The target is ZYRO0C16302p, a protein from the yeast Zygosaccharomyces; the sequence here may be just one of its domains. The site spans several strands, neighbouring loops and a few helical residues, and the binder is an antibody Fv.

Target sequence: MRYEWSLFELHRLIFLEERLTELKELLGSNLNLDKLAINEHTTRIDLLQEHDDSINRFTIFCNAEMRVPMVLCFAGEDQWIQLLCSWLKSQGVIVLPIELDSQAMLSVADEIIGLKSYDTKLIFDVTTTDRNLRKLELEVDKESFQRLTRELTSHTALQDIIVPYIYQRSGMIIEKLPLTMISFTGAASITHDKIVVSSWSNDTLKKLLEVVQ

Starting design: VH: EVQLQESGPSLVKPSQTLSLTCSVTGDSISGLEWSWIRKFPGNKLEYMGYIDWADSARYHPSLKSRISITRDTSKNQHYLQLSSVTTEDTATYYCANYFLRYWGEGTLVTVSA VL: DIVLTQSPATLSVTPGDSVSLSCRASQSVSNHLHWYQQKSHESPRLLIKYANQLKSGIPSRFSGSGSGTDFTLSINSVETEDFGMYFCQQSDSYPFTFGGGTKLEIK

Every structure and binding outcome here is predicted, not measured. Numbering runs sequentially along each chain, and binder residues are marked heavy or light. Each trial mutates the best design so far, called the parent sequence.

Q: In trial 1, are heavy F99M and R101K predicted to leave binding intact?

A: No, they impair it greatly. In the parent's CDR-H3, heavy F99 rests against target L48, E50 and I55, and heavy R101 forms a salt bridge with target E50. The variant has no reliable pose, so whether the lost ring or the altered cation matters more is unclear.

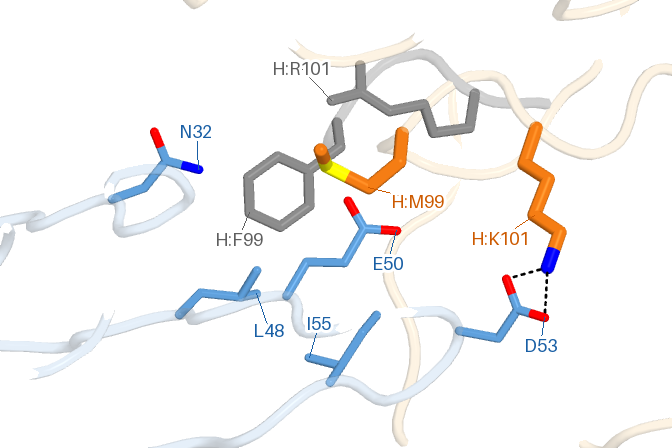
Heavy F99M and R101K near target L48, E50 and I55, with old side chains gray, new ones orange and target residues blue. Dashes in these pictures mark polar contacts in a single prediction; the discussion ignores those that don't recur across predictions.

Q: In trial 2, is the variant with heavy I29T and Y98R predicted to bind more tightly than the parent sequence?

A: Yes, far more tightly, and it becomes the parent sequence. In CDR-H3, heavy Y98 hydrogen-bonds to target D34 and leans on L48; arginine instead makes a salt bridge with D34, a plausible gain from opposite charges. In CDR-H1, heavy T29 hydrogen-bonds to the target D53 backbone, where isoleucine has no steady contact. Either mutation may contribute.

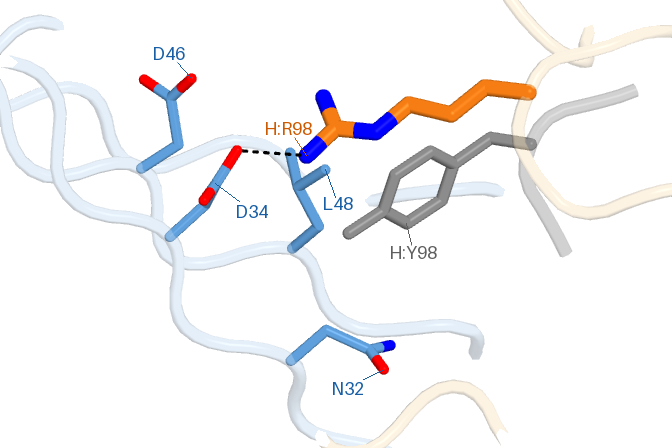
Heavy Y98R beside target D34 and L48.

Q: Suppose trial 3 adds heavy L32E, E33D and W53Y, plus light Y94H. Would predicted binding be poorer?

A: No, better, and all four carry forward into the new parent sequence. In CDR-H2, heavy Y53 keeps tryptophan's packing against target W5, T59, W200 and L205, adding contact with R57 and a hydrogen bond to T59. The shorter heavy D33 keeps the salt bridge to target R57 without crowding acidic D46, which may ease repulsion. Heavy position 32 moves from target M1 to Y3, and light H94 newly grazes target D34.

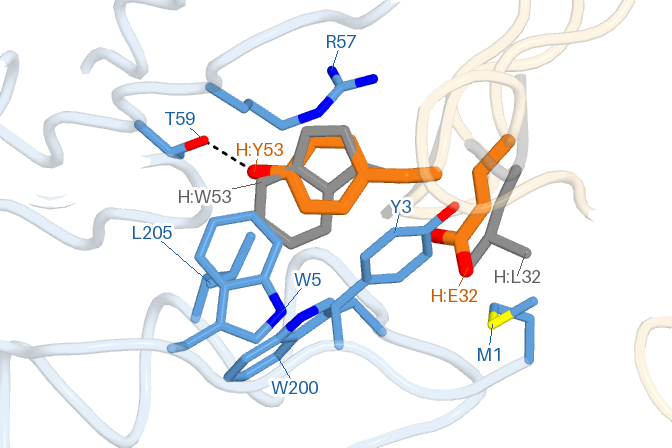
Heavy W53Y and L32E among target Y3, W5, R57, T59 and W200.

Q: For trial 4, say whether heavy D27Y, Y53M and D55N with light N31T raise predicted binding.

A: They don't; they lower it. Heavy M53 still reaches target W5 and R57 but gives up T59, W200 and L205, suggesting that a flexible chain fills this surface less well than a ring. Light T31, in CDR-L1, loses asparagine's hydrogen bond to the target S29 backbone. The other two mutations remove only faint contacts.

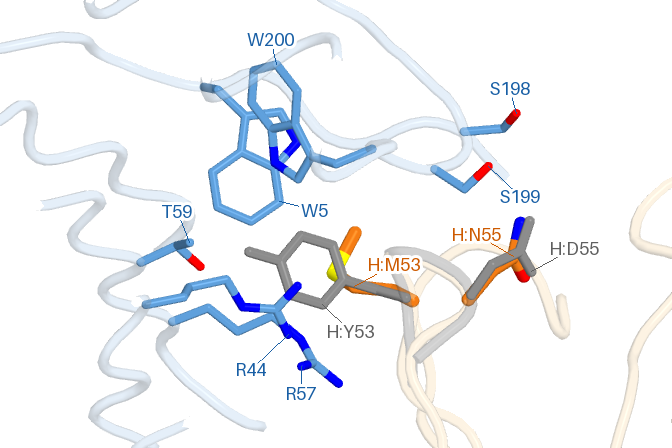
Heavy Y53M and D55N near target W5, R57, T59 and W200.

Q: In trial 5, what is the expected effect of light Y50S and S56R on binding?

A: They are expected to diminish it sharply. In CDR-L2, light Y50 lies against target N30 and E50 and hydrogen-bonds to N32 and E50. Serine, probably too short, only brushes N30. Light R56 gains a salt bridge to target D53, which apparently cannot compensate.

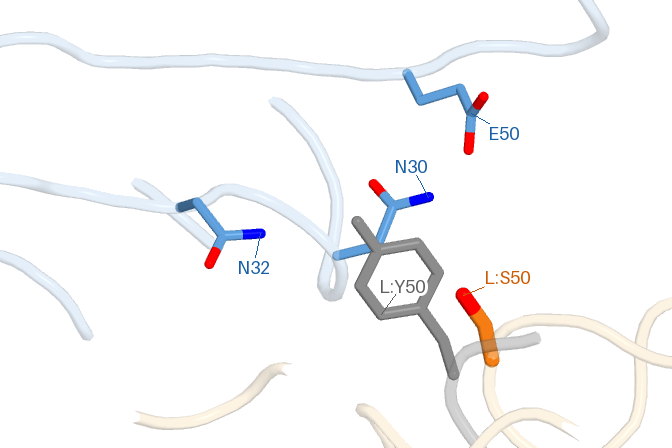
Light Y50S facing target N30, N32 and E50.

Q: Are light S30G and Y50H in trial 6 a predicted help, a hindrance or neither?

A: A large hindrance. Light H50 keeps a ring against target N30 but loses both of tyrosine's hydrogen bonds, so a ring alone seems insufficient. Light G30 drops only a passing contact with target K24.

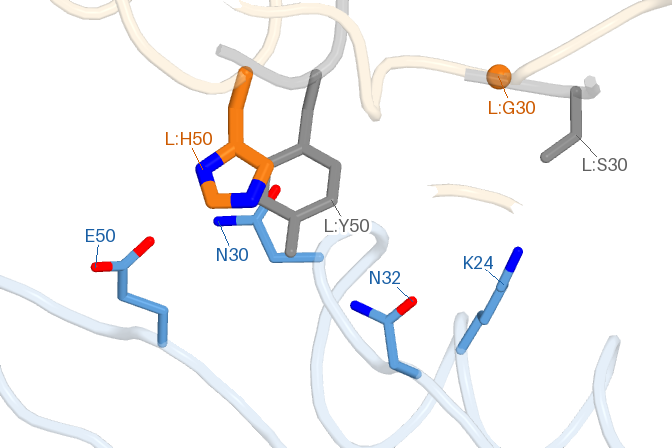
Light Y50H and S30G near target K24, N30, N32 and E50.

Q: In trial 7, do heavy Y53L, A54L and R98N with light Y50Q leave predicted binding intact?

A: No, they impair it severely. The mutations remove two well-connected tyrosines and the charge that pairs with target D34, and enlarge the alanine beside target W200 and S201. With no trustworthy pose, blame cannot be divided.

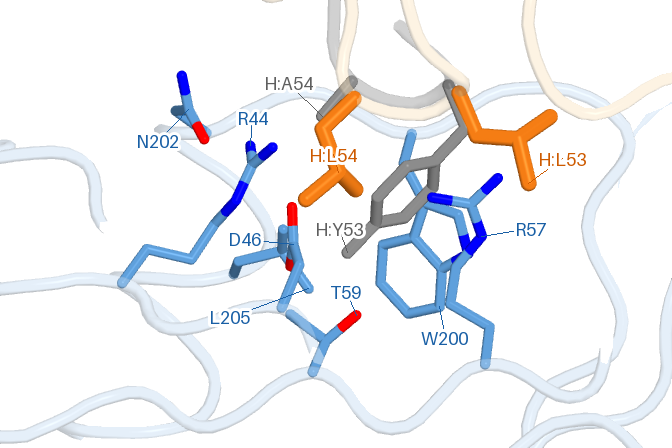
Heavy Y53L and A54L laid onto the parent's pose, near target R57, T59, W200 and L205.

Q: In trial 8, should the variant with heavy Y53W and R101E bind more tightly than the parent sequence?

A: No, it is predicted to bind far less tightly. Heavy E101 replaces a salt bridge to target E50 with two neighbouring negative charges, and light Y50 also loses its hydrogen bond to that residue. Heavy W53 lacks the T59 hydrogen bond and L205 contact with the target. Since trial 2 succeeds with tryptophan present, the charge reversal is the likelier cause.

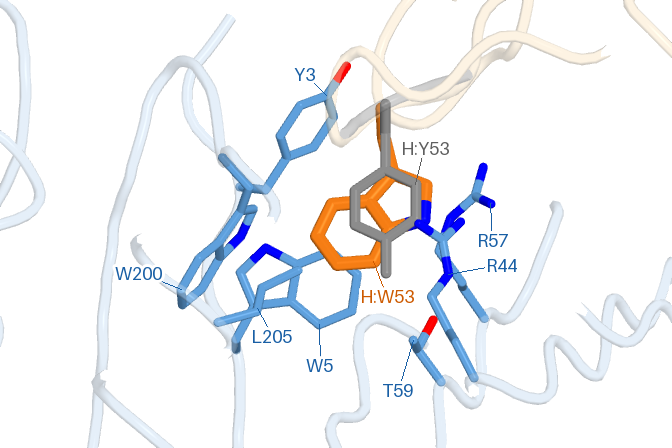
Heavy Y53W among target W5, R57, T59, W200 and L205.

Q: Suppose trial 9 brings heavy T29M, D33Y, A54Y and F99S. Would the modelled binder be poorer?

A: Yes, much poorer. Heavy Y54 takes over contacts with target T59 and L205 from heavy Y53, so its bulk seems to displace a neighbour. Heavy Y33 trades the salt bridge with target R57 for contacts with D46 and L48. Heavy S99 abandons the ring's packing on target N32, L48 and I55, and heavy M29 only skims target M1.

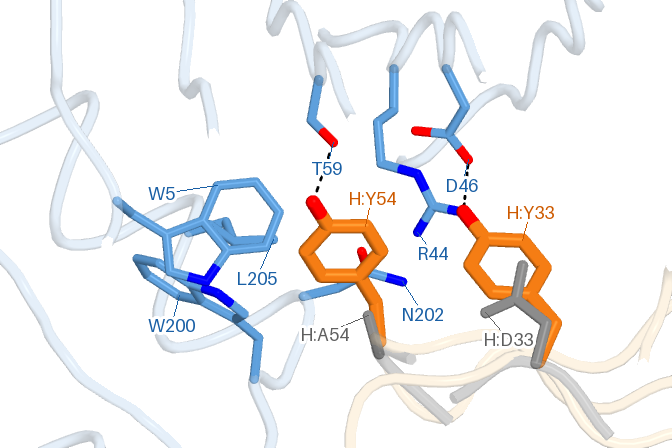
Heavy A54Y and D33Y near target R44, D46, T59 and L205.

Q: For trial 10, say whether heavy Y102F and light N31V raise predicted binding.

A: They don't; it falls. Light V31 sits against target S29, but its nonpolar side chain cannot make asparagine's hydrogen bond to that backbone. Neighbouring light H32 also loses its bond to target N32. Heavy F102 gives up only a marginal contact with target D53.

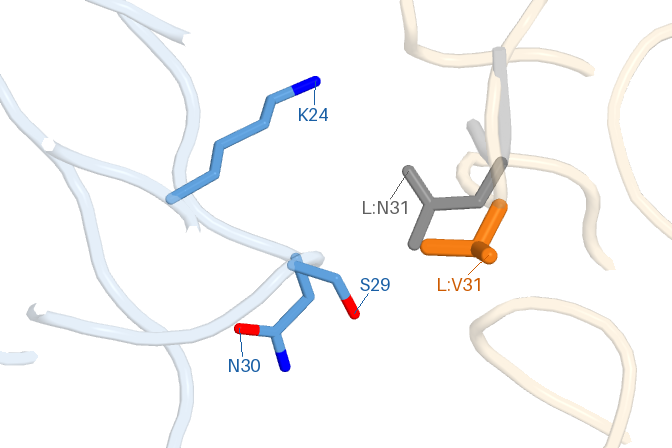
Light N31V beside target K24, S29 and N30.

Q: In trial 11, what effect on binding is expected from heavy D55V and Y102R with light H32W and Q53T?

A: A steep decline, with no dependable pose. In the parent, light H32 rests on target K24 and hydrogen-bonds to N32 and the L31 backbone; tryptophan may be too large there. Light Q53 hydrogen-bonds to target N30, perhaps beyond threonine's reach. Both heavy positions lie at the fringe of the interface.

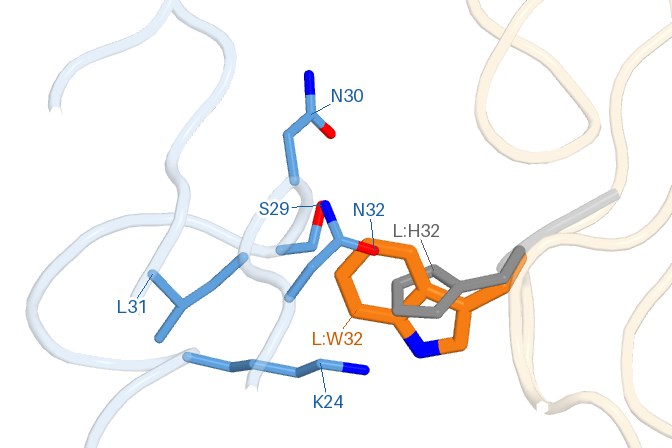
Light H32W laid onto the parent's pose, near target K24, L31 and N32.

Q: What is the predicted verdict on light N31D and Y50L in trial 12: help, hindrance or neither?

A: A major hindrance, again without a credible pose. Aspartate lacks the amide that probably donates the hydrogen bond to the target S29 backbone. Leucine cannot supply tyrosine's hydrogen bonds to target N32 and E50.

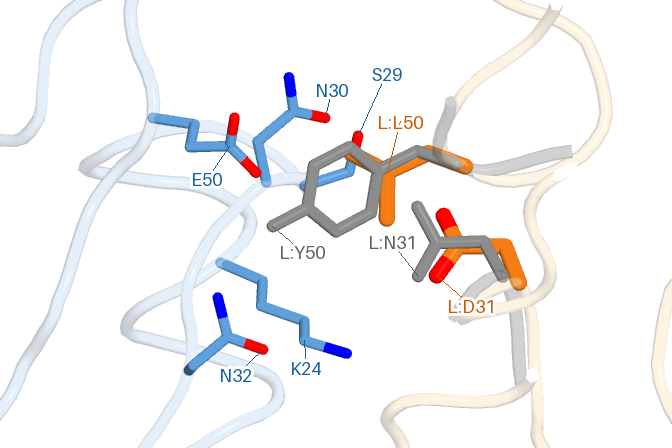
Light Y50L and N31D laid onto the parent's pose, near target S29, N32 and E50.

Q: In trial 13, are heavy T29S, E32N, Y53H and R58K expected to leave binding intact?

A: No, they impair it, despite new hydrogen bonds from heavy S29, N32 and H53. Histidine keeps target W5, R57 and T59 but no longer packs against W200 or L205, and heavy R71 and T73 lose their framework contacts with target W200 and S199. Those losses may outweigh the polar gains. Heavy K58, like arginine, only grazes target D34 and K35.

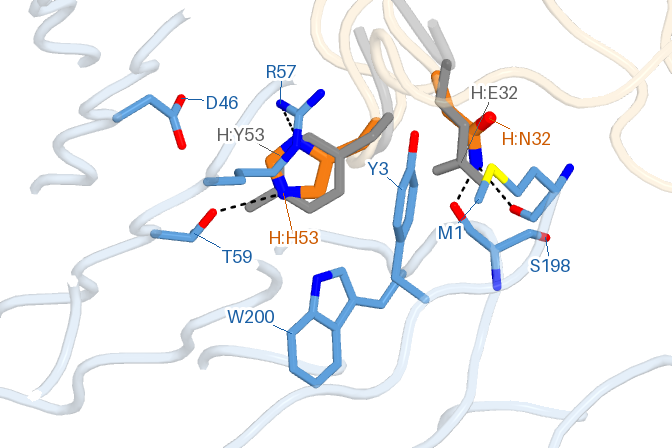
Heavy Y53H and E32N near target M1, Y3, R57, T59 and W200.

Q: In trial 14, is the variant with heavy D52Q, Y53L and S56T plus light H32S predicted to bind more tightly than the parent sequence?

A: No, far less tightly, and the pose shifts. Heavy Q52 exchanges a salt bridge with target R44 for hydrogen bonds to R44 and D46. Heavy L53 loses target T59, W200 and L205, and heavy T56 turns from target N202 toward R44. Light S32 keeps only a faint contact with target K24. Several anchors weaken together, which may explain the movement.

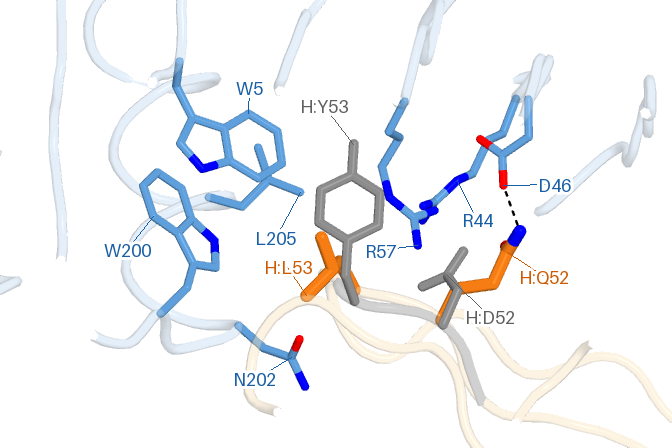
Heavy Y53L and D52Q near target R44, D46 and R57, with the old binder laid onto the new pose.

Q: Suppose trial 15 introduces heavy R98L and light N31Q. Would predicted binding be poorer?

A: Yes, poorer. Heavy L98 cannot form the salt bridge to target D34 and scarcely reaches L48. Light Q31 keeps an amide yet loses the bond to the target S29 backbone, suggesting that length matters as well as chemistry.

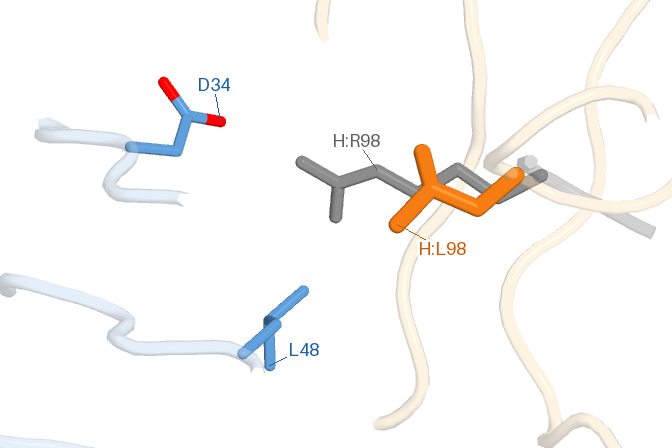
Heavy R98L beside target D34 and L48.

Q: For trial 16, say whether heavy D27H, S28G, T29D and A54D raise predicted binding.

A: They don't; they lower it greatly. Heavy D54 gains a salt bridge to target R44 but gives up alanine's fit against W200 and S201, while nearby heavy S56 and R71 lose their hydrogen bonds. The new charge may unsettle CDR-H2. Heavy D29 swaps packing on target M1 for a hydrogen bond to Y3, and the other two mutations shed faint contacts.

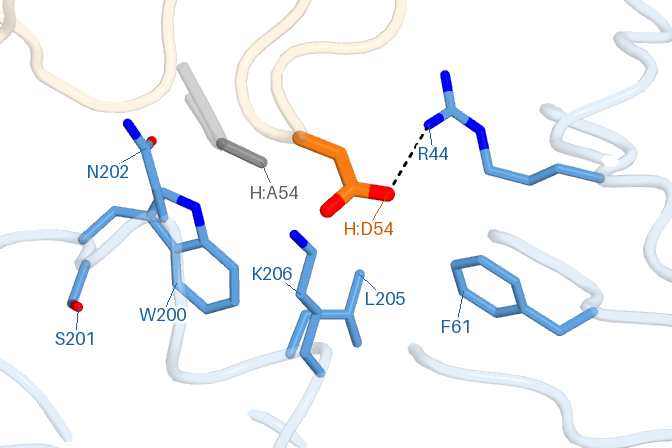
Heavy A54D near target R44, W200, S201 and N202.

Q: In trial 17, what is the expected effect of light S30Y and H32S on binding?

A: They are expected to diminish it. Light S32 hydrogen-bonds to target K24 but loses histidine's bonds to N32 and the L31 backbone, probably for lack of reach. Light Y30 merely brushes target T21 and K24, so its bulk adds little contact.

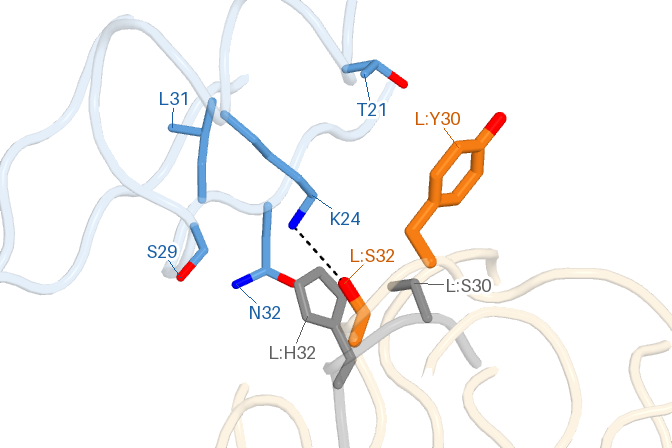
Light H32S and S30Y near target T21, K24, L31 and N32.

The best design is the one from trial 3, predicted to bind far better than the start and with a confidently modelled interface. It carries heavy I29T, L32E, E33D, W53Y and Y98R, and light Y94H.

Final design: VH: EVQLQESGPSLVKPSQTLSLTCSVTGDSTSGEDWSWIRKFPGNKLEYMGYIDYADSARYHPSLKSRISITRDTSKNQHYLQLSSVTTEDTATYYCANRFLRYWGEGTLVTVSA VL: DIVLTQSPATLSVTPGDSVSLSCRASQSVSNHLHWYQQKSHESPRLLIKYANQLKSGIPSRFSGSGSGTDFTLSINSVETEDFGMYFCQQSDSHPFTFGGGTKLEIK

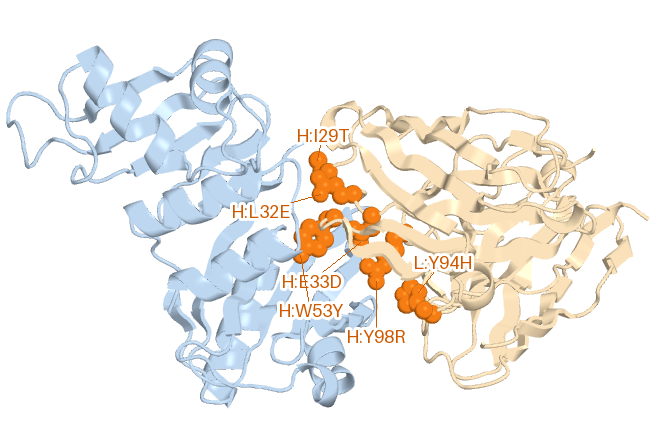
The final complex, with the target pale blue, the binder pale orange and side chains that differ from the start as orange spheres.

Because mutations always come in groups, the preferences at single positions are inferences. The predictions favor matched charges: arginines at heavy 98 and 101 for target D34 and E50, and aspartates at heavy 33 and 52 for target R57 and R44. They favor tyrosine at heavy 53, covering target W5, W200 and L205 while hydrogen-bonding to T59, with a small alanine beside it at heavy 54 and phenylalanine at heavy 99 against target L48 and I55. On the light chain, they favor N31, H32 and Y50, whose polar groups reach the target's S29 to N32 stretch and E50.

The predictions argue against an acid facing target E50, bulk or charge at heavy 54, smaller replacements for the interface rings, and giving up an established contact to win a new salt bridge or hydrogen bond elsewhere.